Antibody Fv variants against NrdH-redoxin

The antibody covers a patch of NrdH-redoxin, from Actinomycetes, made up of several strands, neighboring loops and flanking helices. Acidic and basic side chains lie beside leucines on this surface.

Target sequence: MTVRVRLLTRSGCHLCDDAAEVLARVCGELGERWDSVDVDGDPELRAEYGDQVPVVLLDGREHDSFRVDEARLRADLAR

Starting antibody: VH: EVQLVESGGGLVQPGRSLRLSCTASGFTFSPYIMSWVRQAPGKGLEWVAEIVTKLFGYHTEYAESVKGRFTISRDDSKSIVYLQMNSLRTEDTALYYCTRELPGSSSNSSGGTRGLDVWGKGTTVTVSS VL: DIQMTQSPSSVSASVGDRVTITCRASQSIRSHLNWYQQKPGKAPKLLIYAASNLQSGVPSRFSGSGSGTDFTLTISSLQPEDFASYFCQQGYSNPLTFGGGTKVEME

Predicted structure:
């Protein structure tokens, strides 16, 4: 697995854009791979996460929603 | 209503193989990380293996004591977790539990602490000459 | 690996007693500490997650506290159904590890 961080998003979500900016910066600085996934492209993701976006997943587990705690993200990526 | 039911345990000789199955019901299975935990007679609990979700490519992790011999897998369409156990040793003798990992919360510090919120009743594996 | 050390290994107590069990991690696990109850012949049952949060359906006489390396499970007034073994478990890093358990038995 080469992607450690995934951001679950929806179209028209300004909080998702804010989260993506933090992830791009932190992951870029630390050399970590990340991507985003539009929950509306998968019925299961829409059903499970559609009302919770943005959701930050780290190593397959929910890490944050709505906003990214940058200090905690840096610490958890170092583990 | 939420239920995990393990099967496939038994008595086998060292060097043989067994495949455990865990059938989930009463909840939407696919977004949950699933694990196997074992409890040897007179011993504590030992985490054995985990498998993450489709979103992370069904990545697997193993305890060092079973790495290379055991394989965890899942079939989300059937809501089943498997544990293929090869090259069994006497020290693999235990009650094997299928477990569901508590998902993260929206809380920063409370979510993602990896509690195991649902356990099956377990299936017994005895490895003996 | 993160070692989890529980104490005491056993407690003799009576209905109505306050029971306190401690768990120590070999390194900081922040608040990634979960507590389980296990009765003979049964699977463990999650009581407390993230050090202090009660799992749904768990009586309020159970409480958890601590962070870092030192954690405590408290039963404020022991009931007959609380005679069981209790285990802590860290969820901070793989491999997940459990404490050795504390058996709470009737005096």

Numbering runs sequentially along each chain. All structures and binding outcomes here are computational estimates, and none has been measured. Each candidate is made from, and compared with, the working design, meaning the best so far.

1. What does heavy-chain G104P do in CDR-H3? It is expected to reduce affinity sharply and is set aside. Gly104 only grazes target Glu62, and with proline no reliable binding pose emerges. The loop may need a backbone shape that proline cannot adopt.

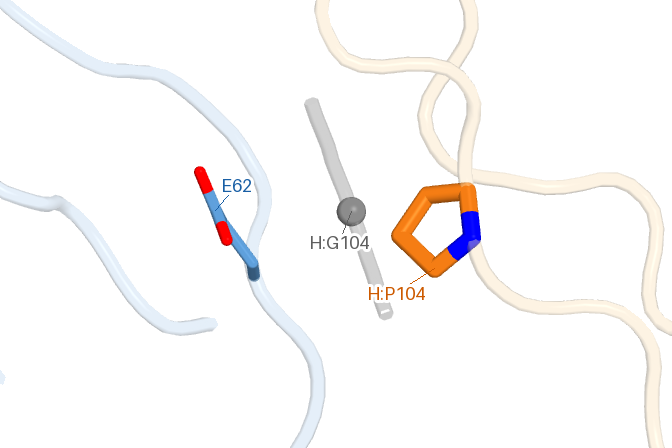
Heavy-chain G104P near target Glu62, with the old residue in gray, the new in orange and the target in blue. Dashes in these pictures mark polar contacts in a single prediction; a bond that most other predictions lack is treated as absent in the text.

2. How does heavy-chain G57N fare in CDR-H2? It is computed to be favorable and joins the working design. Neither glycine nor asparagine touches the target consistently, so the contacts do not explain the gain.

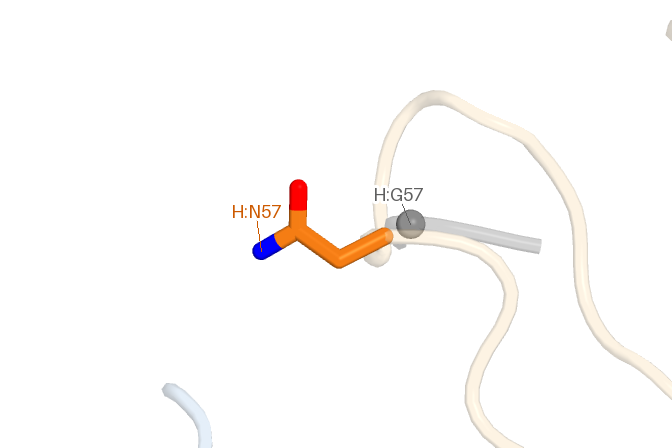
Heavy-chain G57N, with no target residue close enough to draw.

3. What follows from heavy-chain F56Y with light-chain H32R? Predicted affinity is about unchanged, and neither is kept. Phe56 in CDR-H2 lies against target Arg6, Leu57, Asp59 and Gly60. The candidate sits in a different pose, with Tyr56 against Thr2, Asp59 and Gly60 and hydrogen-bonded to the Gly60 backbone. In CDR-L1, His32 scarcely reaches target Arg79, whereas Arg32 hydrogen-bonds to the backbone of Glu62 and His63 but approaches the like-charged Arg72. Gains and losses may cancel.

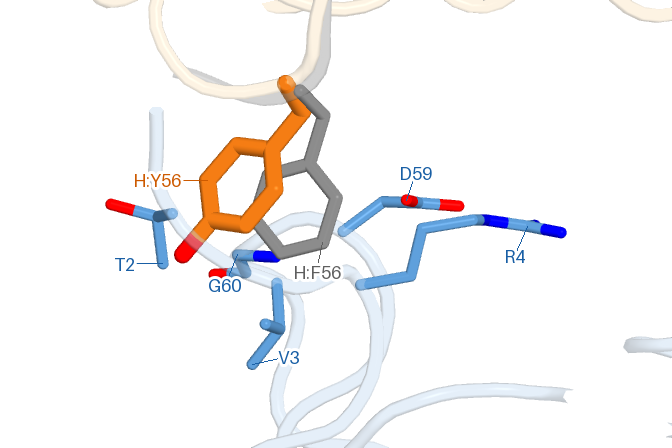
Heavy-chain F56Y near target Thr2, Asp59 and Gly60, with the old binder laid onto the new pose.

4. What if heavy-chain R114G accompanies light-chain S93G? The pair is computed to be strongly unfavorable and is dropped. Arg114 in CDR-H3 rests against target Arg61 despite their like charges, and Ser93 in CDR-L3 brushes target Arg79. The candidate cannot be placed with confidence. Lost packing or looser loops could be responsible.

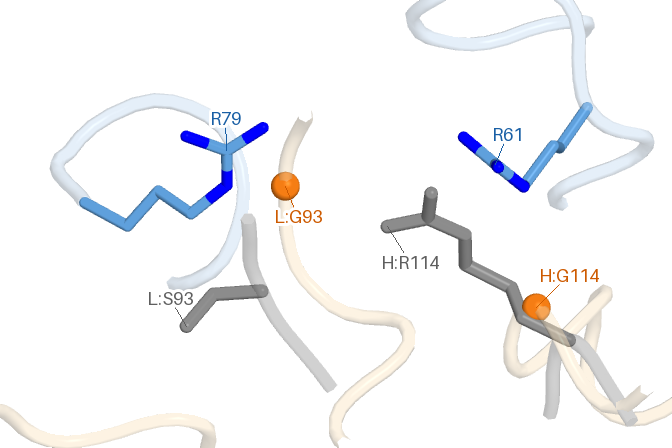
Heavy-chain R114G and light-chain S93G with target Arg61 and Arg79.

5. How do heavy-chain I33V and light-chain N94T compare with the working design? A large reduction in affinity is expected, so both are left out. Ile33 in CDR-H1 contacts target Arg61, while Asn94 in CDR-L3 has no lasting partner. The shorter valine may support Arg61 less well, but the pose is uncertain and the mutations are not separated.

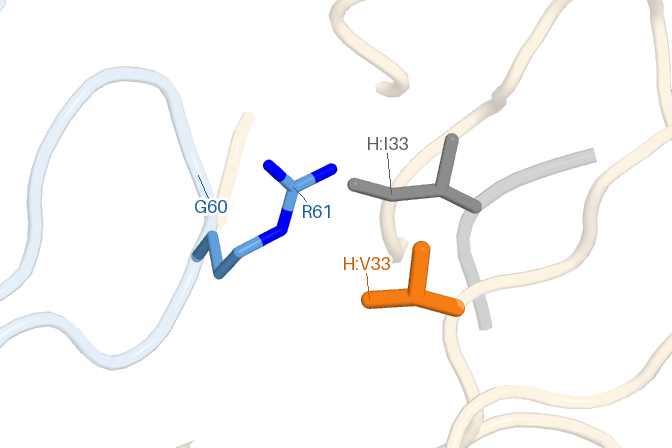
Heavy-chain I33V beside target Gly60 and Arg61.

6. What happens when heavy-chain F56L and G104P come together? The combination is computed to be highly unfavorable and is discarded. It removes the ring lying against target Arg6, Leu57, Asp59 and Gly60, alters the loop near Glu62, and yields no dependable pose. Since G104P alone fares very poorly, this says little about leucine.

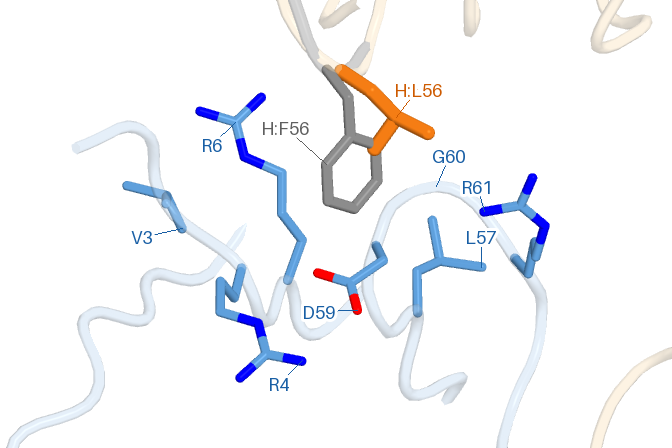
Heavy-chain F56L laid onto the earlier design's pose, near target Arg6, Leu57, Asp59 and Gly60.

7. What is the effect of heavy-chain E101T and R114G in CDR-H3? They are expected to reduce affinity greatly, and the working design stands. Glu101 forms a salt bridge with target Arg61, and Arg114 leans on the same residue. Without them no convincing pose appears, plausibly because Arg61 loses both charge pairing and packing.

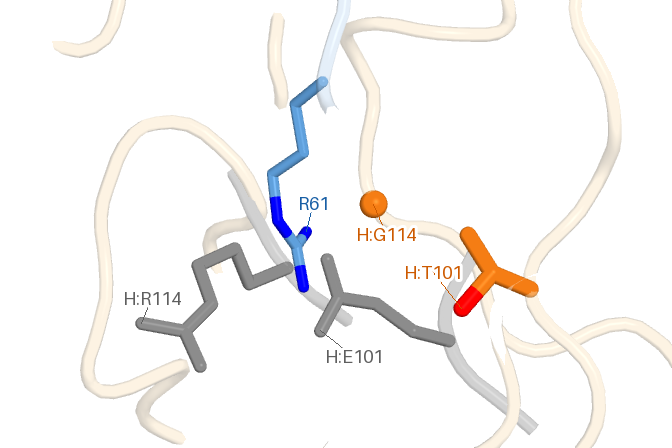
Heavy-chain R114G and E101T around target Arg61.

8. What comes of heavy-chain P31R with light-chain Y92D? The pair is expected to enhance affinity, and both are carried forward. In CDR-H1, Pro31 hardly meets target Glu48, but Arg31 lies against it and forms a salt bridge. In CDR-L3, Asp92 retains the tyrosine's packing against target Arg79 and trades a backbone hydrogen bond for a salt bridge. Matching charges probably help, though each mutation's share is unknown.

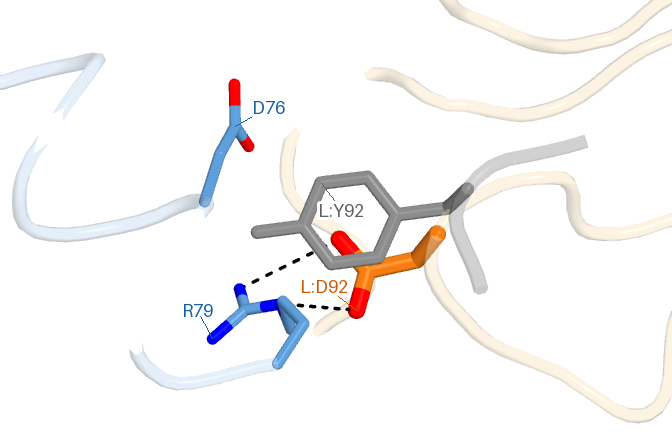
Light-chain Y92D near target Asp76 and Arg79.

9. How does heavy-chain E50Q fare alongside light-chain S93Y? The computed effect is favorable, and this becomes the working design. In CDR-H2, the Glu50 salt bridge to target Arg61 becomes a hydrogen bond from Gln50. Light-chain Ser93 has no steady contact by now, whereas Tyr93 rests against target Arg79. Heavy-chain Val52 loses contact with target Gly60, as does heavy-chain Leu55 with target Leu8. The new aromatic packing may outweigh these losses, but neither mutation is tested alone.

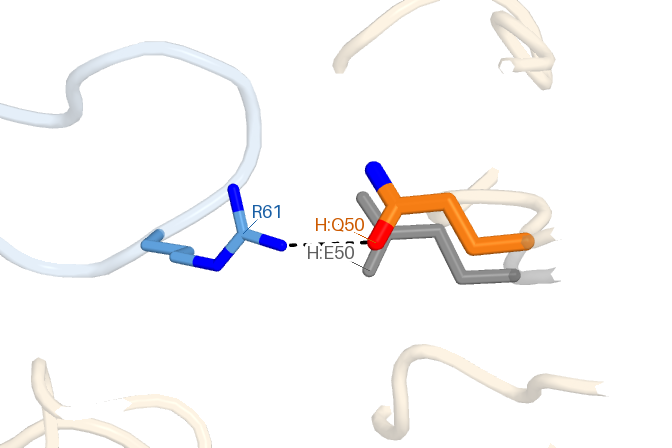
Heavy-chain E50Q beside target Arg61.

10. What does heavy-chain L55Y do in CDR-H2? It is expected to reduce affinity, so leucine stays. Tyrosine keeps the backbone hydrogen bond to target Arg6 and the contact with Leu45, but leaves Leu57 for Glu48 and Tyr49. Heavy-chain Val52 regains target Gly60, and heavy-chain Lys54 gains salt bridges to target Asp42 and Glu44. The fit of leucine against Leu45 and Leu57 seems to matter more than these additions.

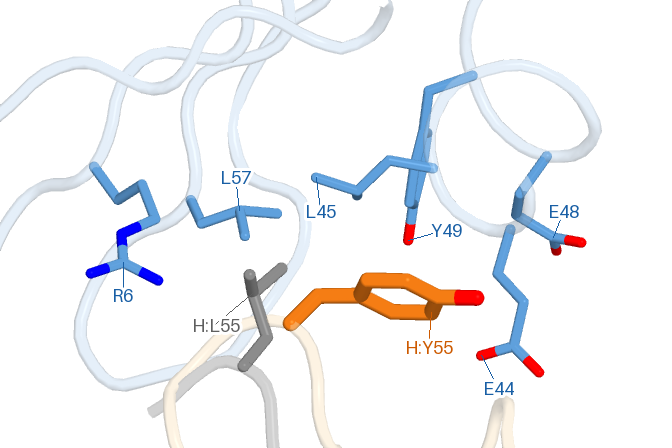
Heavy-chain L55Y among target Arg6, Leu45, Glu48, Tyr49 and Leu57.

11. What about heavy-chain G104N with light-chain D92E? This candidate is computed to be unfavorable and is not adopted. Asn104 adds a hydrogen bond to the backbone of target Glu62. Glu92 keeps the packing and salt bridge with target Arg79 and adds a backbone hydrogen bond, but light-chain Arg30 stops packing against Arg79. The longer acid may disturb that cluster, or CDR-H3 may need glycine's flexibility.

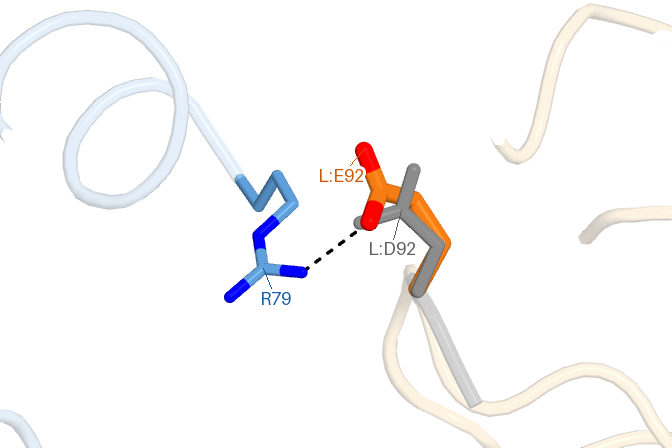
Light-chain D92E beside target Arg79.

12. What results from heavy-chain S30Y and light-chain R30Y? Together they are expected to reduce affinity markedly, and neither is retained. The CDR-H1 tyrosine reaches target Glu44, where serine has no stable contact in the working design. The CDR-L1 tyrosine still touches target Arg79 but lacks arginine's salt bridge to Asp76. That loss is a likely cost, even with a like charge removed from beside Arg79.

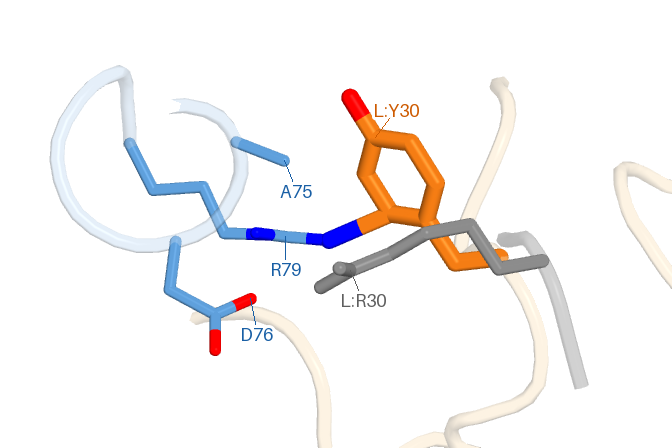
Light-chain R30Y near target Ala75, Asp76 and Arg79.

13. How does light-chain D92Q fare alone? It is computed to be strongly unfavorable, so aspartate remains. Glutamine still lies against target Arg79, but a backbone hydrogen bond replaces the salt bridge. Light-chain Arg30 also shifts its packing from target Arg79 to Ala75. This suggests that negative charge matters here, perhaps partly by steadying the neighboring arginines.

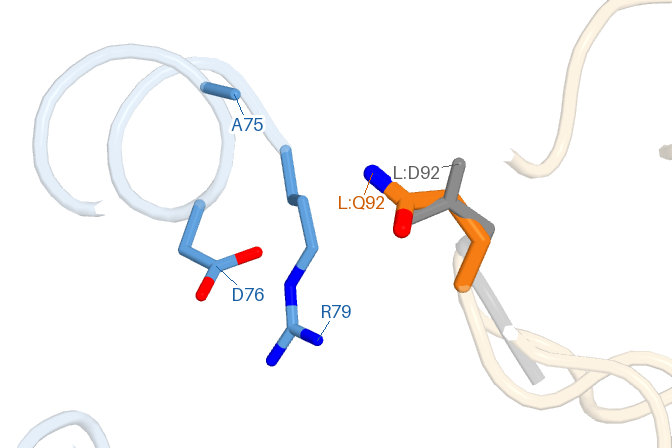
Light-chain D92Q with target Ala75, Asp76 and Arg79.

14. What does heavy-chain R114H change? It is expected to reduce affinity substantially and is set aside. Histidine still contacts target Arg61 and removes the like-charge pairing, while heavy-chain Arg31 gains a salt bridge to target Glu62. These contacts do not account for the loss, though arginine's length or shape may matter.

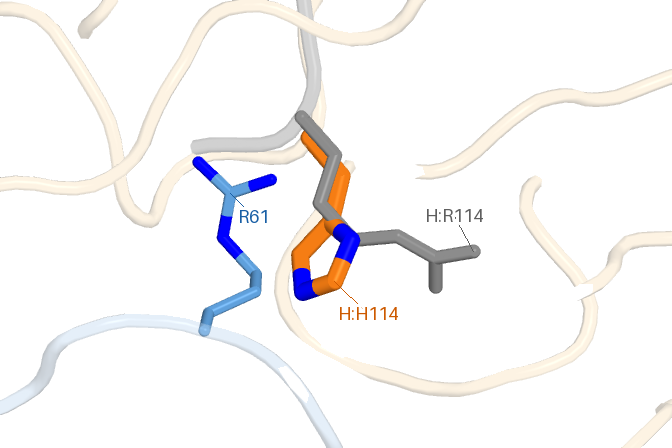
Heavy-chain R114H beside target Arg61.

15. What if heavy-chain S106K is paired with light-chain R30H? The computed result is very unfavorable, and both are dropped. Ser106 in CDR-H3 hydrogen-bonds to target Glu62 and nestles against Asp64 and Ser65, bonding to their backbone. Lysine exchanges all this for a hydrogen bond to Gln52, perhaps because it is too long to fit. His30 keeps contact with target Arg79 but loses the Asp76 salt bridge. Either mutation could be responsible.

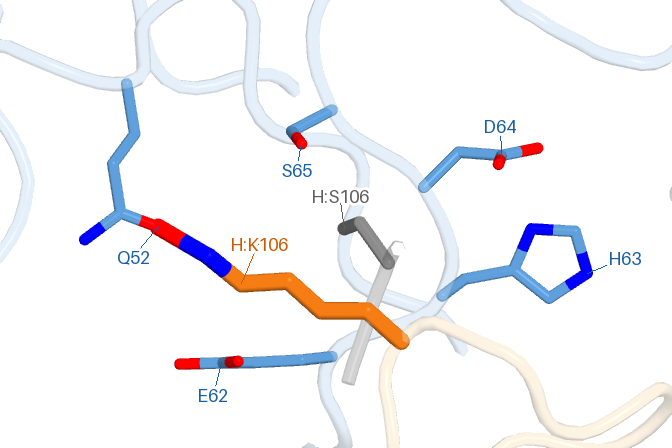
Heavy-chain S106K near target Gln52, Glu62, Asp64 and Ser65.

16. How do heavy-chain Q50W and E101H fare? They are expected to reduce affinity steeply, leaving the working design unchanged. The Gln50 hydrogen bond and Glu101 salt bridge to target Arg61 disappear, and neither replacement holds a contact. Stripping Arg61 of these polar partners is the probable cause.

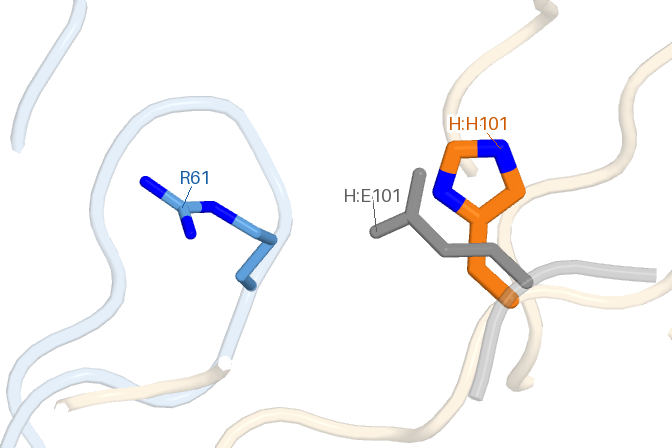
Heavy-chain E101H near target Arg61.

The best design overall is candidate 9, which carries heavy-chain P31R, E50Q and G57N with light-chain Y92D and S93Y. Its predicted affinity is far better than that of the starting antibody, and its interface is modelled with moderate confidence.

Its sequence: VH: EVQLVESGGGLVQPGRSLRLSCTASGFTFSRYIMSWVRQAPGKGLEWVAQIVTKLFNYHTEYAESVKGRFTISRDDSKSIVYLQMNSLRTEDTALYYCTRELPGSSSNSSGGTRGLDVWGKGTTVTVSS VL: DIQMTQSPSSVSASVGDRVTITCRASQSIRSHLNWYQQKPGKAPKLLIYAASNLQSGVPSRFSGSGSGTDFTLTISSLQPEDFASYFCQQGDYNPLTFGGGTKVEME

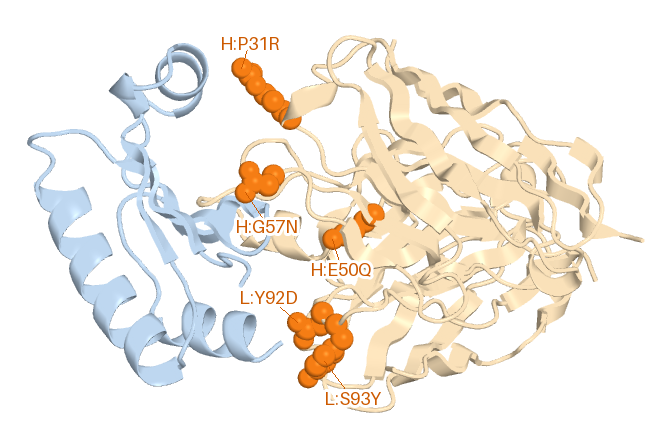
The whole final complex, with the target pale blue, the binder pale orange and the side chains that differ from the start as orange spheres.

The predictions favor a binder that surrounds target Arg61 and Arg79. At Arg61, the heavy chain supplies an acid (Glu101), a hydrogen-bonding partner (Gln50) and packing side chains (Ile33 and Arg114). At Arg79, the light chain supplies a short acid (Asp92) and an aromatic ring (Tyr93), while its Arg30 pairs with target Asp76. Elsewhere on the heavy chain, the favored design sets aliphatic Leu55 against target Leu45 and Leu57, aromatic Phe56 by target Arg6 and Gly60, basic Arg31 at target Glu48, and small, polar Ser106 by target Asp64 and Ser65. Heavy-chain Asn57 is favored without any steady contact. Many of these preferences rest on paired mutations and remain tentative.

The predictions argue against proline at heavy-chain 104, tyrosine at heavy-chain 55, shortening heavy-chain Arg114, and giving up the salt bridges of heavy-chain Glu101 or light-chain Arg30 and Asp92. Added contacts alone do not ensure better predicted affinity, particularly when they displace existing ones.